# Antibody mutants against a WYL domain-containing protein

Target sequence: MNGLIAAAIEQRRLLKLVYSAGSRIVEPHVYGRTSDSKELLRCYQLAGESASRHRAGWKLLRARDVAAIEVLDVRFEPRAGYKPGDPAIRQVFARV

Starting antibody Fv, with heavy chain (HC) and light chain (LC) each numbered sequentially: VH: EVQLQQSGTVLARPGASVKMSCEASGYTLTDALIHWVKQRPGQGLEWIGAIFFRYRYASYIQKFKGKAKLTAVTSTTSVYMELSSLTNEDSAVYYCTLDLGAGFLEYWGQGTLVTVSA VL: EIVLTQSPVTLSVTPGDSVSLSCRASRDISNNVHWFQQTSHESPRLLIKYKNKLESGIPSRFSGSGSGTDFTLSINSVETEDFGMYFCQQSFTTLTTFGGGTKLEIK

All structures and binding effects here are predictions from computer models of the interface, not measurements.

## 1. HC Phe104 to Tyr

What does adding a hydroxyl to this CDR-H3 ring do?

Predicted binding is essentially unchanged. Neither ring makes steady contact with the target, so the hydroxyl has no obvious partner. A backbone hydrogen bond between LC Asn31 and target Ser20 disappears at no apparent cost. The starting design remains the current lead.

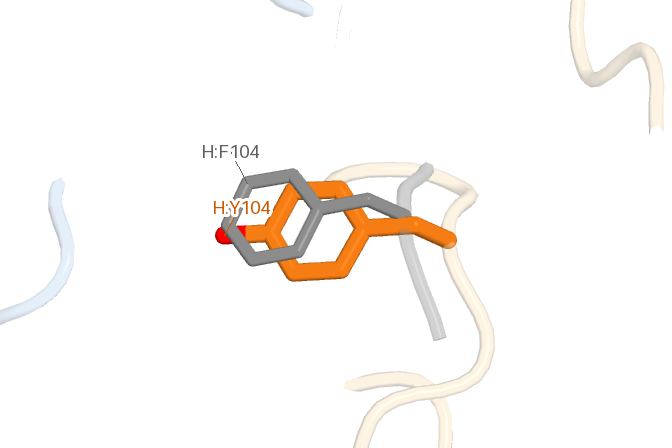
HC Phe104 to Tyr, with the old side chain gray and the new one orange; target residues, blue in these close-ups, are too distant to appear here. Here and below, any dashes link polar atoms that lie close in one sampled model; the discussion ignores those that don't recur across predictions.

## 2. HC Phe52 to Lys

How does lysine fare at this CDR-H2 position?

The mutant is predicted to bind far more weakly, and Phe stays. Its ring rests against target Leu14, Ile25 and Leu46, whereas lysine only grazes Ile25. A flexible, charged side chain is probably a poor cover for this hydrophobic patch.

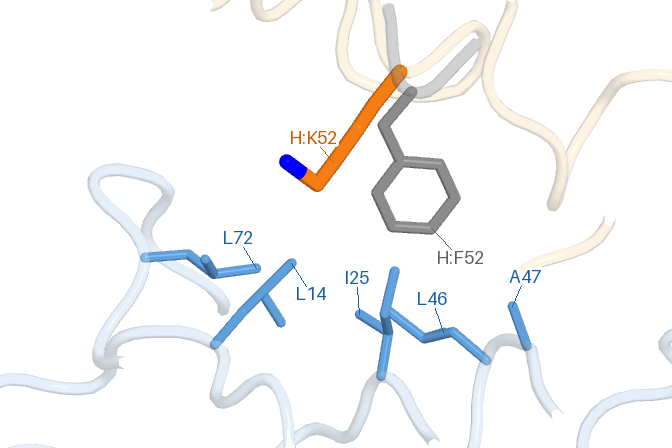
HC Phe52 to Lys, with target Leu14, Ile25, Leu46, Ala47 and Leu72.

## 3. LC Thr94 to Asn

Does it matter which small polar residue sits here in CDR-L3?

This swap is expected to make little difference, so Thr is kept. Threonine hydrogen-bonds to target Glu70 through both backbone and side chain. Asparagine retains the backbone bond and lies against Glu70, suggesting that the side-chain bond is dispensable.

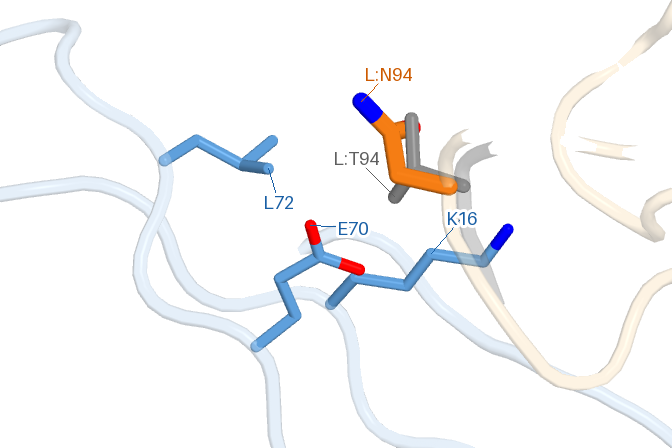
LC Thr94 to Asn, with target Lys16, Glu70 and Leu72.

## 4. HC Ala102 to Thr

What follows from a somewhat larger, polar side chain in CDR-H3?

The mutation is expected to help, and this mutant becomes the current lead. Alanine only brushes target Ser23, Gly48 and Glu49. Threonine settles against Gly48 and Glu49, and its backbone hydrogen-bonds to Ser23. The closer fit may explain the gain, along with HC Arg54 moving away from the like-charged target Arg79.

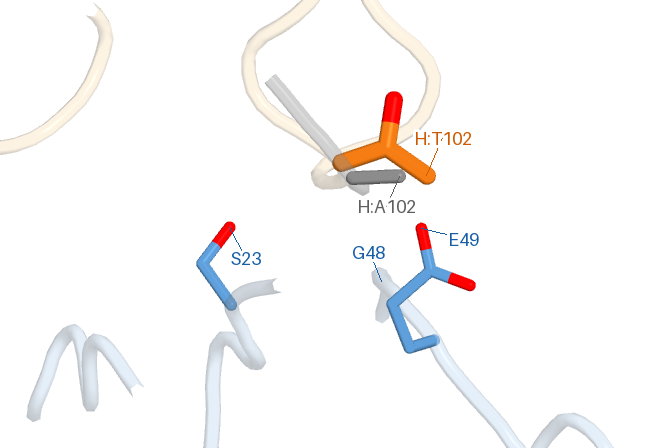
HC Ala102 to Thr, with target Ser23, Gly48 and Glu49.

## 5. HC Leu100 to Pro

How does CDR-H3 respond to proline?

By the model, the mutant is less likely to bind, so Leu remains. Leucine forms a backbone-to-backbone hydrogen bond with target Gly48, while proline merely skims Ala47 and Gly48. Proline lacks an amide hydrogen and restricts the backbone, either of which could cost that bond.

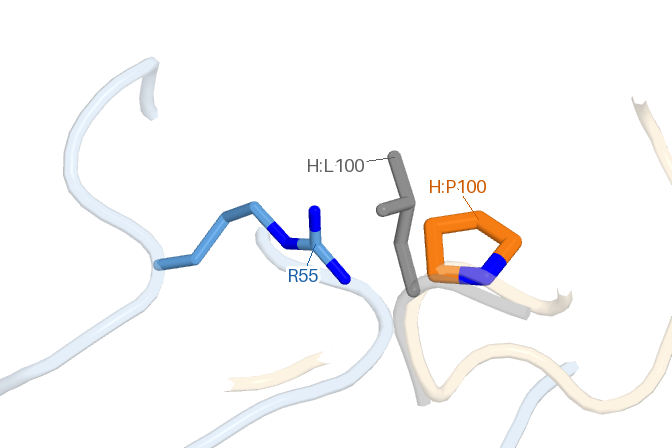
HC Leu100 to Pro, with target Arg55.

## 6. LC Tyr50 to Lys

What happens with a positive charge at this CDR-L2 position?

The mutation is predicted to diminish binding sharply and is dropped. In the current lead, tyrosine lies against target Ala21, Gly22 and Glu49 and hydrogen-bonds to Glu49. Lysine might seem a natural partner for that glutamate, but the mutant cannot be placed reliably on the target. The ring's flat surface may be important, though there are no trustworthy new contacts to compare.

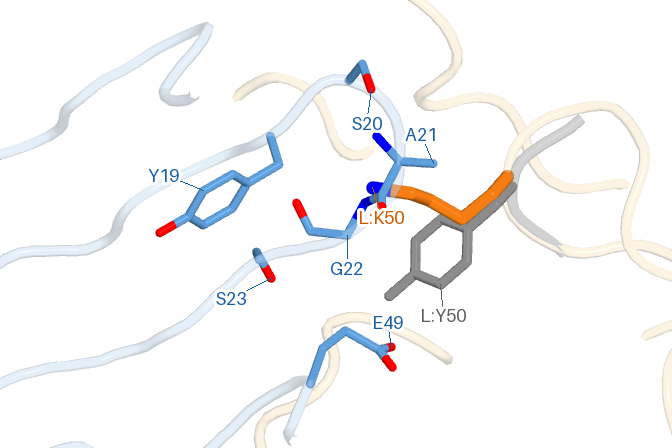
LC Tyr50 to Lys, laid onto the earlier design's pose, with target Tyr19, Ser20, Ala21, Gly22, Ser23 and Glu49.

## 7. HC Leu33 to Ser

What is the effect of a small polar residue here in CDR-H1?

It is expected to hurt badly, and Leu is retained. Leucine makes only glancing contact with target Ile25, yet the serine mutant has no dependable modelled pose. So light a contact does not explain the result. Leucine may instead support the neighboring antibody loops.

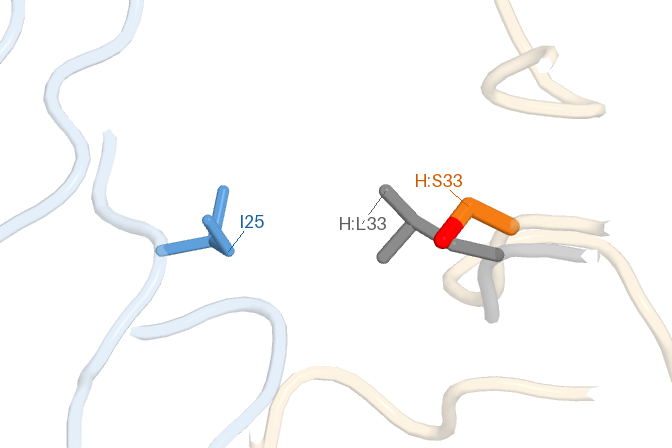
HC Leu33 to Ser, with target Ile25.

## 8. HC Thr102 to Asp

How does an acid compare with the threonine now in CDR-H3?

The mutant is predicted to bind more weakly, so Thr stays. Aspartate keeps contact with target Gly48, hydrogen-bonds to the Glu49 backbone and forms a salt bridge with target Arg55. It loses threonine's backbone bond to Ser23 and its snug fit against Glu49. Those losses, or placing a negative charge near Glu49, may outweigh the salt bridge.

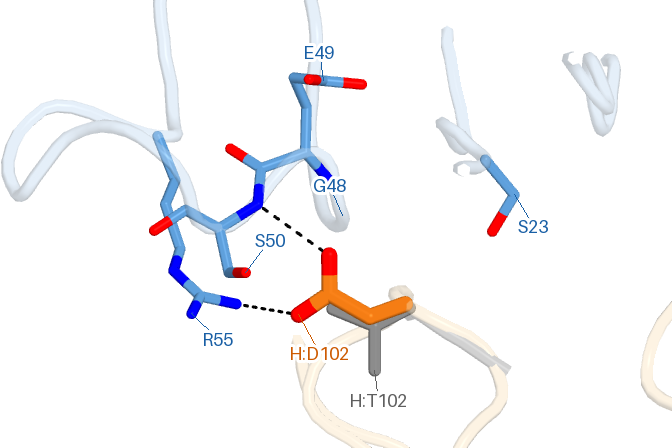
HC Thr102 to Asp, with target Ser23, Gly48, Glu49, Ser50 and Arg55.

## 9. LC Ser91 to Val

What does a branched hydrophobic residue do here in CDR-L3?

It is expected to hurt and is not carried forward. Serine only lightly touches target Lys16 and Val18, and valine gains a hydrogen bond from its backbone to Lys16. However, HC Leu100 and Gly101 lose their bonds to target Gly48 and Ser23, and HC Arg54 again approaches target Arg79. The added bulk may disturb the fit elsewhere.

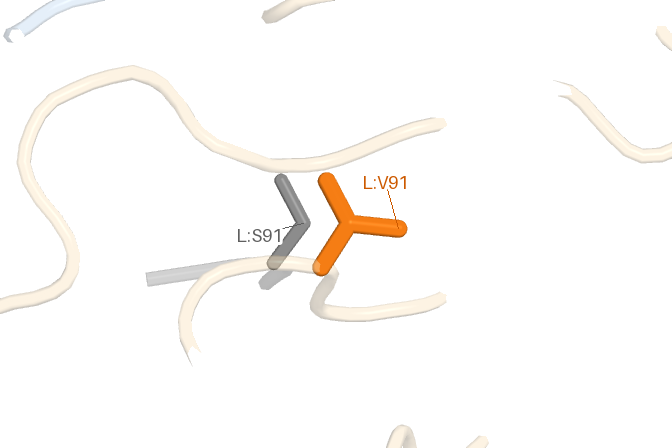
LC Ser91 to Val, with no target residue near enough to draw.

## 10. HC Tyr57 to Lys

What comes of trading this CDR-H2 ring for a positive charge?

The mutation is predicted to boost binding, making this the current lead. Lysine preserves tyrosine's contacts with target Asp73 and Val74 and adds a salt bridge to Asp73, a plausible source of the gain. Nearby, HC Asp31 pairs with target Arg79 and HC Phe52 reaches target Leu72 and Val74, although HC Gly101 loses its bond to target Ser23.

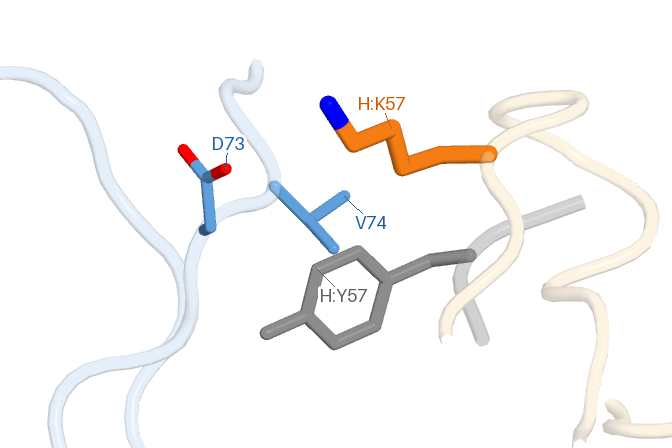
HC Tyr57 to Lys, with target Asp73 and Val74.

## 11. HC Arg54 to Trp

In the current lead, this CDR-H2 arginine sits near target Arg79, so what does replacing it do?

The mutant is less likely to bind, by the model, and Arg is kept. Tryptophan removes the like-charge pairing but finds no steady contact of its own. The salt bridge between HC Asp31 and target Arg79 also disappears, as does a bond from LC Asn32 to target Ser23. Backbone bonds gained elsewhere apparently do not compensate.

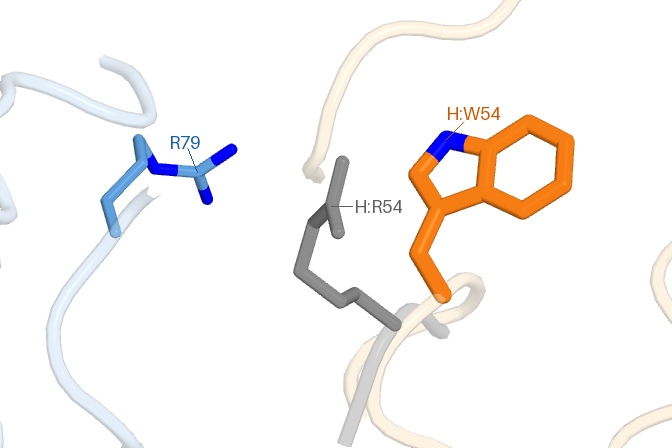
HC Arg54 to Trp, with target Arg79.

## 12. LC Ser91 to Tyr

How does an aromatic ring fare at this CDR-L3 position?

Binding is predicted to weaken, so Ser remains. In the current lead, serine's backbone hydrogen-bonds to target Lys16, and tyrosine's does the same. The losses fall in CDR-L1: LC Asn31 leaves target Ser20, and LC Asn32 loses its bonds to the target's Tyr19 backbone and Ser23. The ring may crowd that loop.

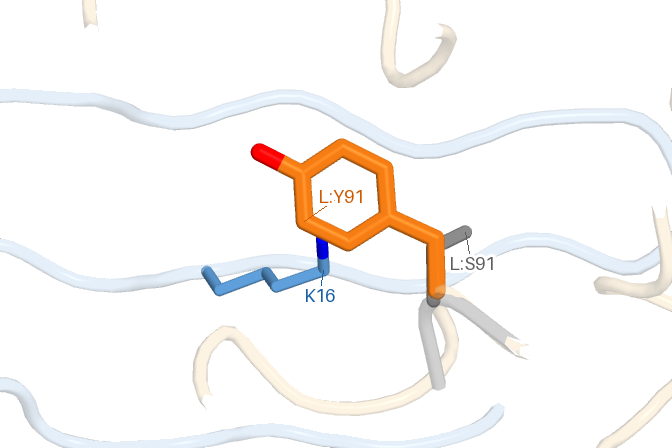
LC Ser91 to Tyr, with target Lys16.

## 13. LC Ser91 to Asn

And how does a polar amide fare in the same place?

This mutation is expected to hurt and is set aside. The backbone bond to target Lys16 survives, but CDR-L1 loses the same contacts as with tyrosine. Valine, tyrosine and asparagine differ in chemistry yet are all larger than serine, which suggests that size is the constraint.

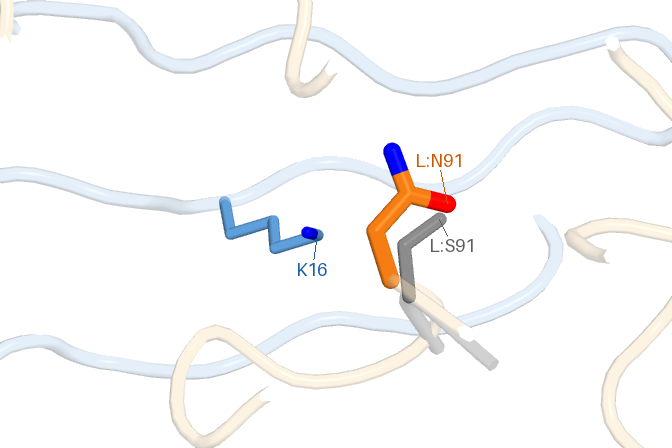
LC Ser91 to Asn, with target Lys16.

## 14. LC Phe92 to Tyr

What does a hydroxyl on this CDR-L3 ring change?

The mutant is predicted to bind about as tightly as the current lead, which keeps Phe. Both rings rest on target Val18 and Ala68, and the hydroxyl adds no new interaction.

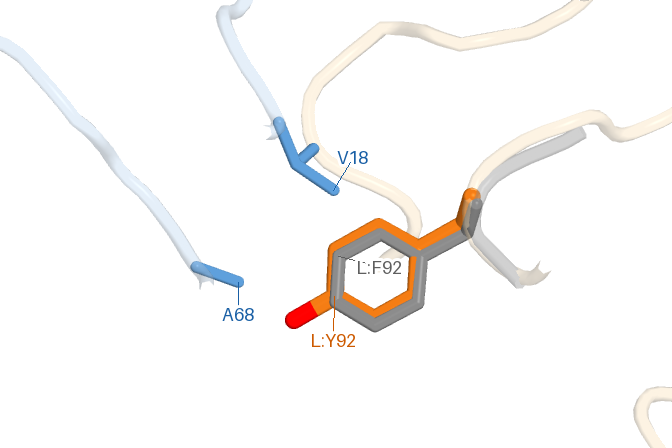
LC Phe92 to Tyr, with target Val18 and Ala68.

## 15. HC Phe52 to Pro

How does a compact nonpolar ring compare with the aromatic one in CDR-H2?

Proline is predicted to diminish binding greatly, so Phe stays. Phenylalanine now spans target Leu14, Ile25, Leu46, Leu72 and Val74, while proline holds no steady contact. The antibody shifts on the target, and HC Asp31 loses its salt bridge to target Arg79. Together with the lysine mutant, this suggests that the patch needs a large hydrophobic side chain.

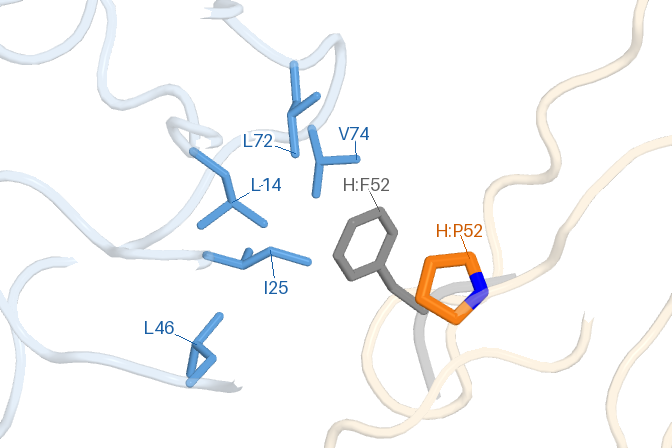
HC Phe52 to Pro, with target Leu14, Ile25, Leu46, Leu72 and Val74.

## 16. LC Phe92 to Glu

What happens when this CDR-L3 ring becomes an acid?

By the model, the mutant is much less likely to bind, and it is dropped. Phenylalanine covers target Val18 and Ala68, whereas glutamate only grazes them, along with Lys16 and Glu70. LC Asn31, Asn32 and Tyr50 also lose contacts. Since tyrosine is tolerated, an aromatic face seems to suit this nonpolar spot.

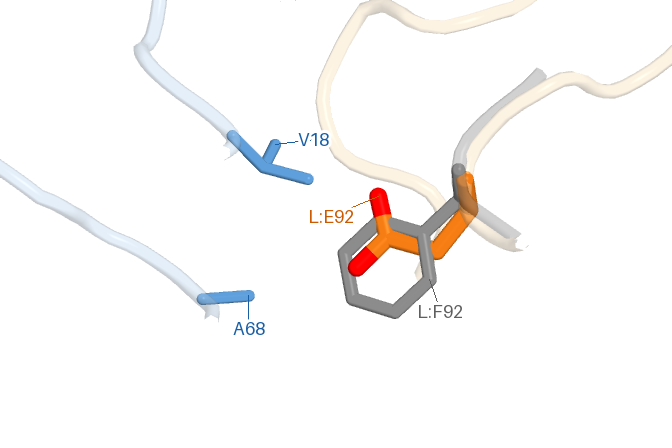
LC Phe92 to Glu, with target Val18 and Ala68.

## 17. LC Asn32 to Gln

What does lengthening this CDR-L1 amide by a carbon do?

The mutant is predicted to bind more tightly and becomes the current lead. Asparagine hydrogen-bonds to the target's Tyr19 backbone and Ser23. Glutamine keeps the Tyr19 bond, exchanges Ser23 for the Gly22 backbone and leans against Val18. LC Asn31 also trades its packing against target Ser20 for a hydrogen bond to that residue's backbone. The extra reach probably fits this stretch better.

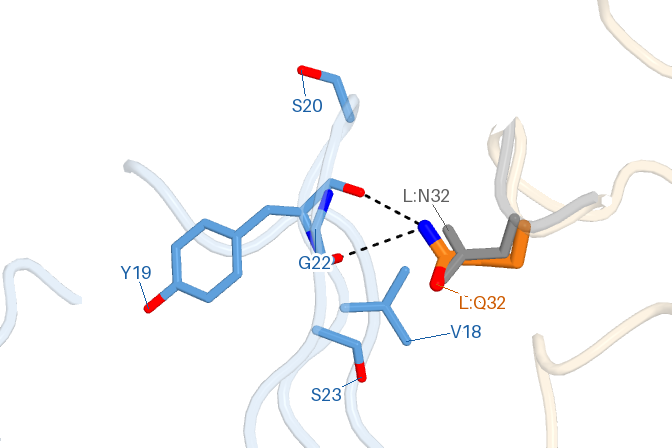
LC Asn32 to Gln, with target Val18, Tyr19, Ser20, Gly22 and Ser23.

## The resulting design

The best design overall combines HC Ala102 to Thr, HC Tyr57 to Lys and LC Asn32 to Gln. Its interface is modelled with confidence, and it is predicted to bind far more tightly than the starting design.

Final sequence: VH: EVQLQQSGTVLARPGASVKMSCEASGYTLTDALIHWVKQRPGQGLEWIGAIFFRYRKASYIQKFKGKAKLTAVTSTTSVYMELSSLTNEDSAVYYCTLDLGTGFLEYWGQGTLVTVSA VL: EIVLTQSPVTLSVTPGDSVSLSCRASRDISNQVHWFQQTSHESPRLLIKYKNKLESGIPSRFSGSGSGTDFTLSINSVETEDFGMYFCQQSFTTLTTFGGGTKLEIK

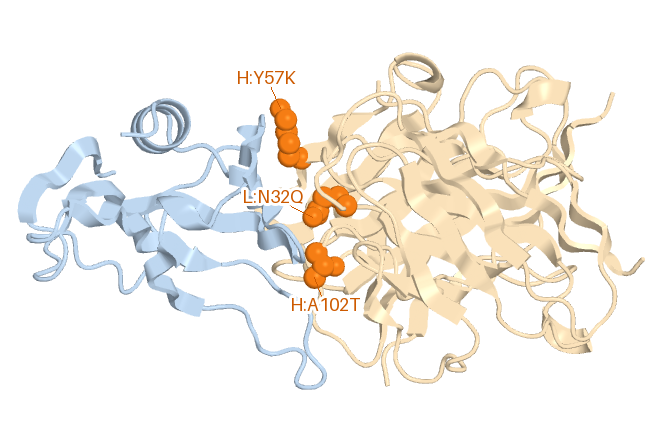
The whole final complex, with the target pale blue, the antibody pale orange and the side chains that differ from the start as orange spheres.

## What this target wants from a binder

The predictions favor aromatic side chains at HC 52, over the target's hydrophobic patch around Leu14, Ile25 and Leu46; at LC 92, over target Val18 and Ala68; and at LC 50, along target Ala21 and Gly22.

Around these, they favor lysine at HC 57 to pair with target Asp73, glutamine at LC 32 to reach the target backbone at Tyr19 and Gly22, and threonine at HC 102 against target Gly48 and Glu49. They also favor keeping HC Leu100, with its backbone bond to target Gly48, as well as HC Leu33 and LC Ser91, whose roles may be structural.

The predictions argue against charged replacements for those aromatic residues, proline at HC 52 or 100, larger residues at LC 91, serine at HC 33, aspartate at HC 102 and tryptophan at HC 54. A new salt bridge or a removed repulsion is expected to help only if the surrounding fit survives.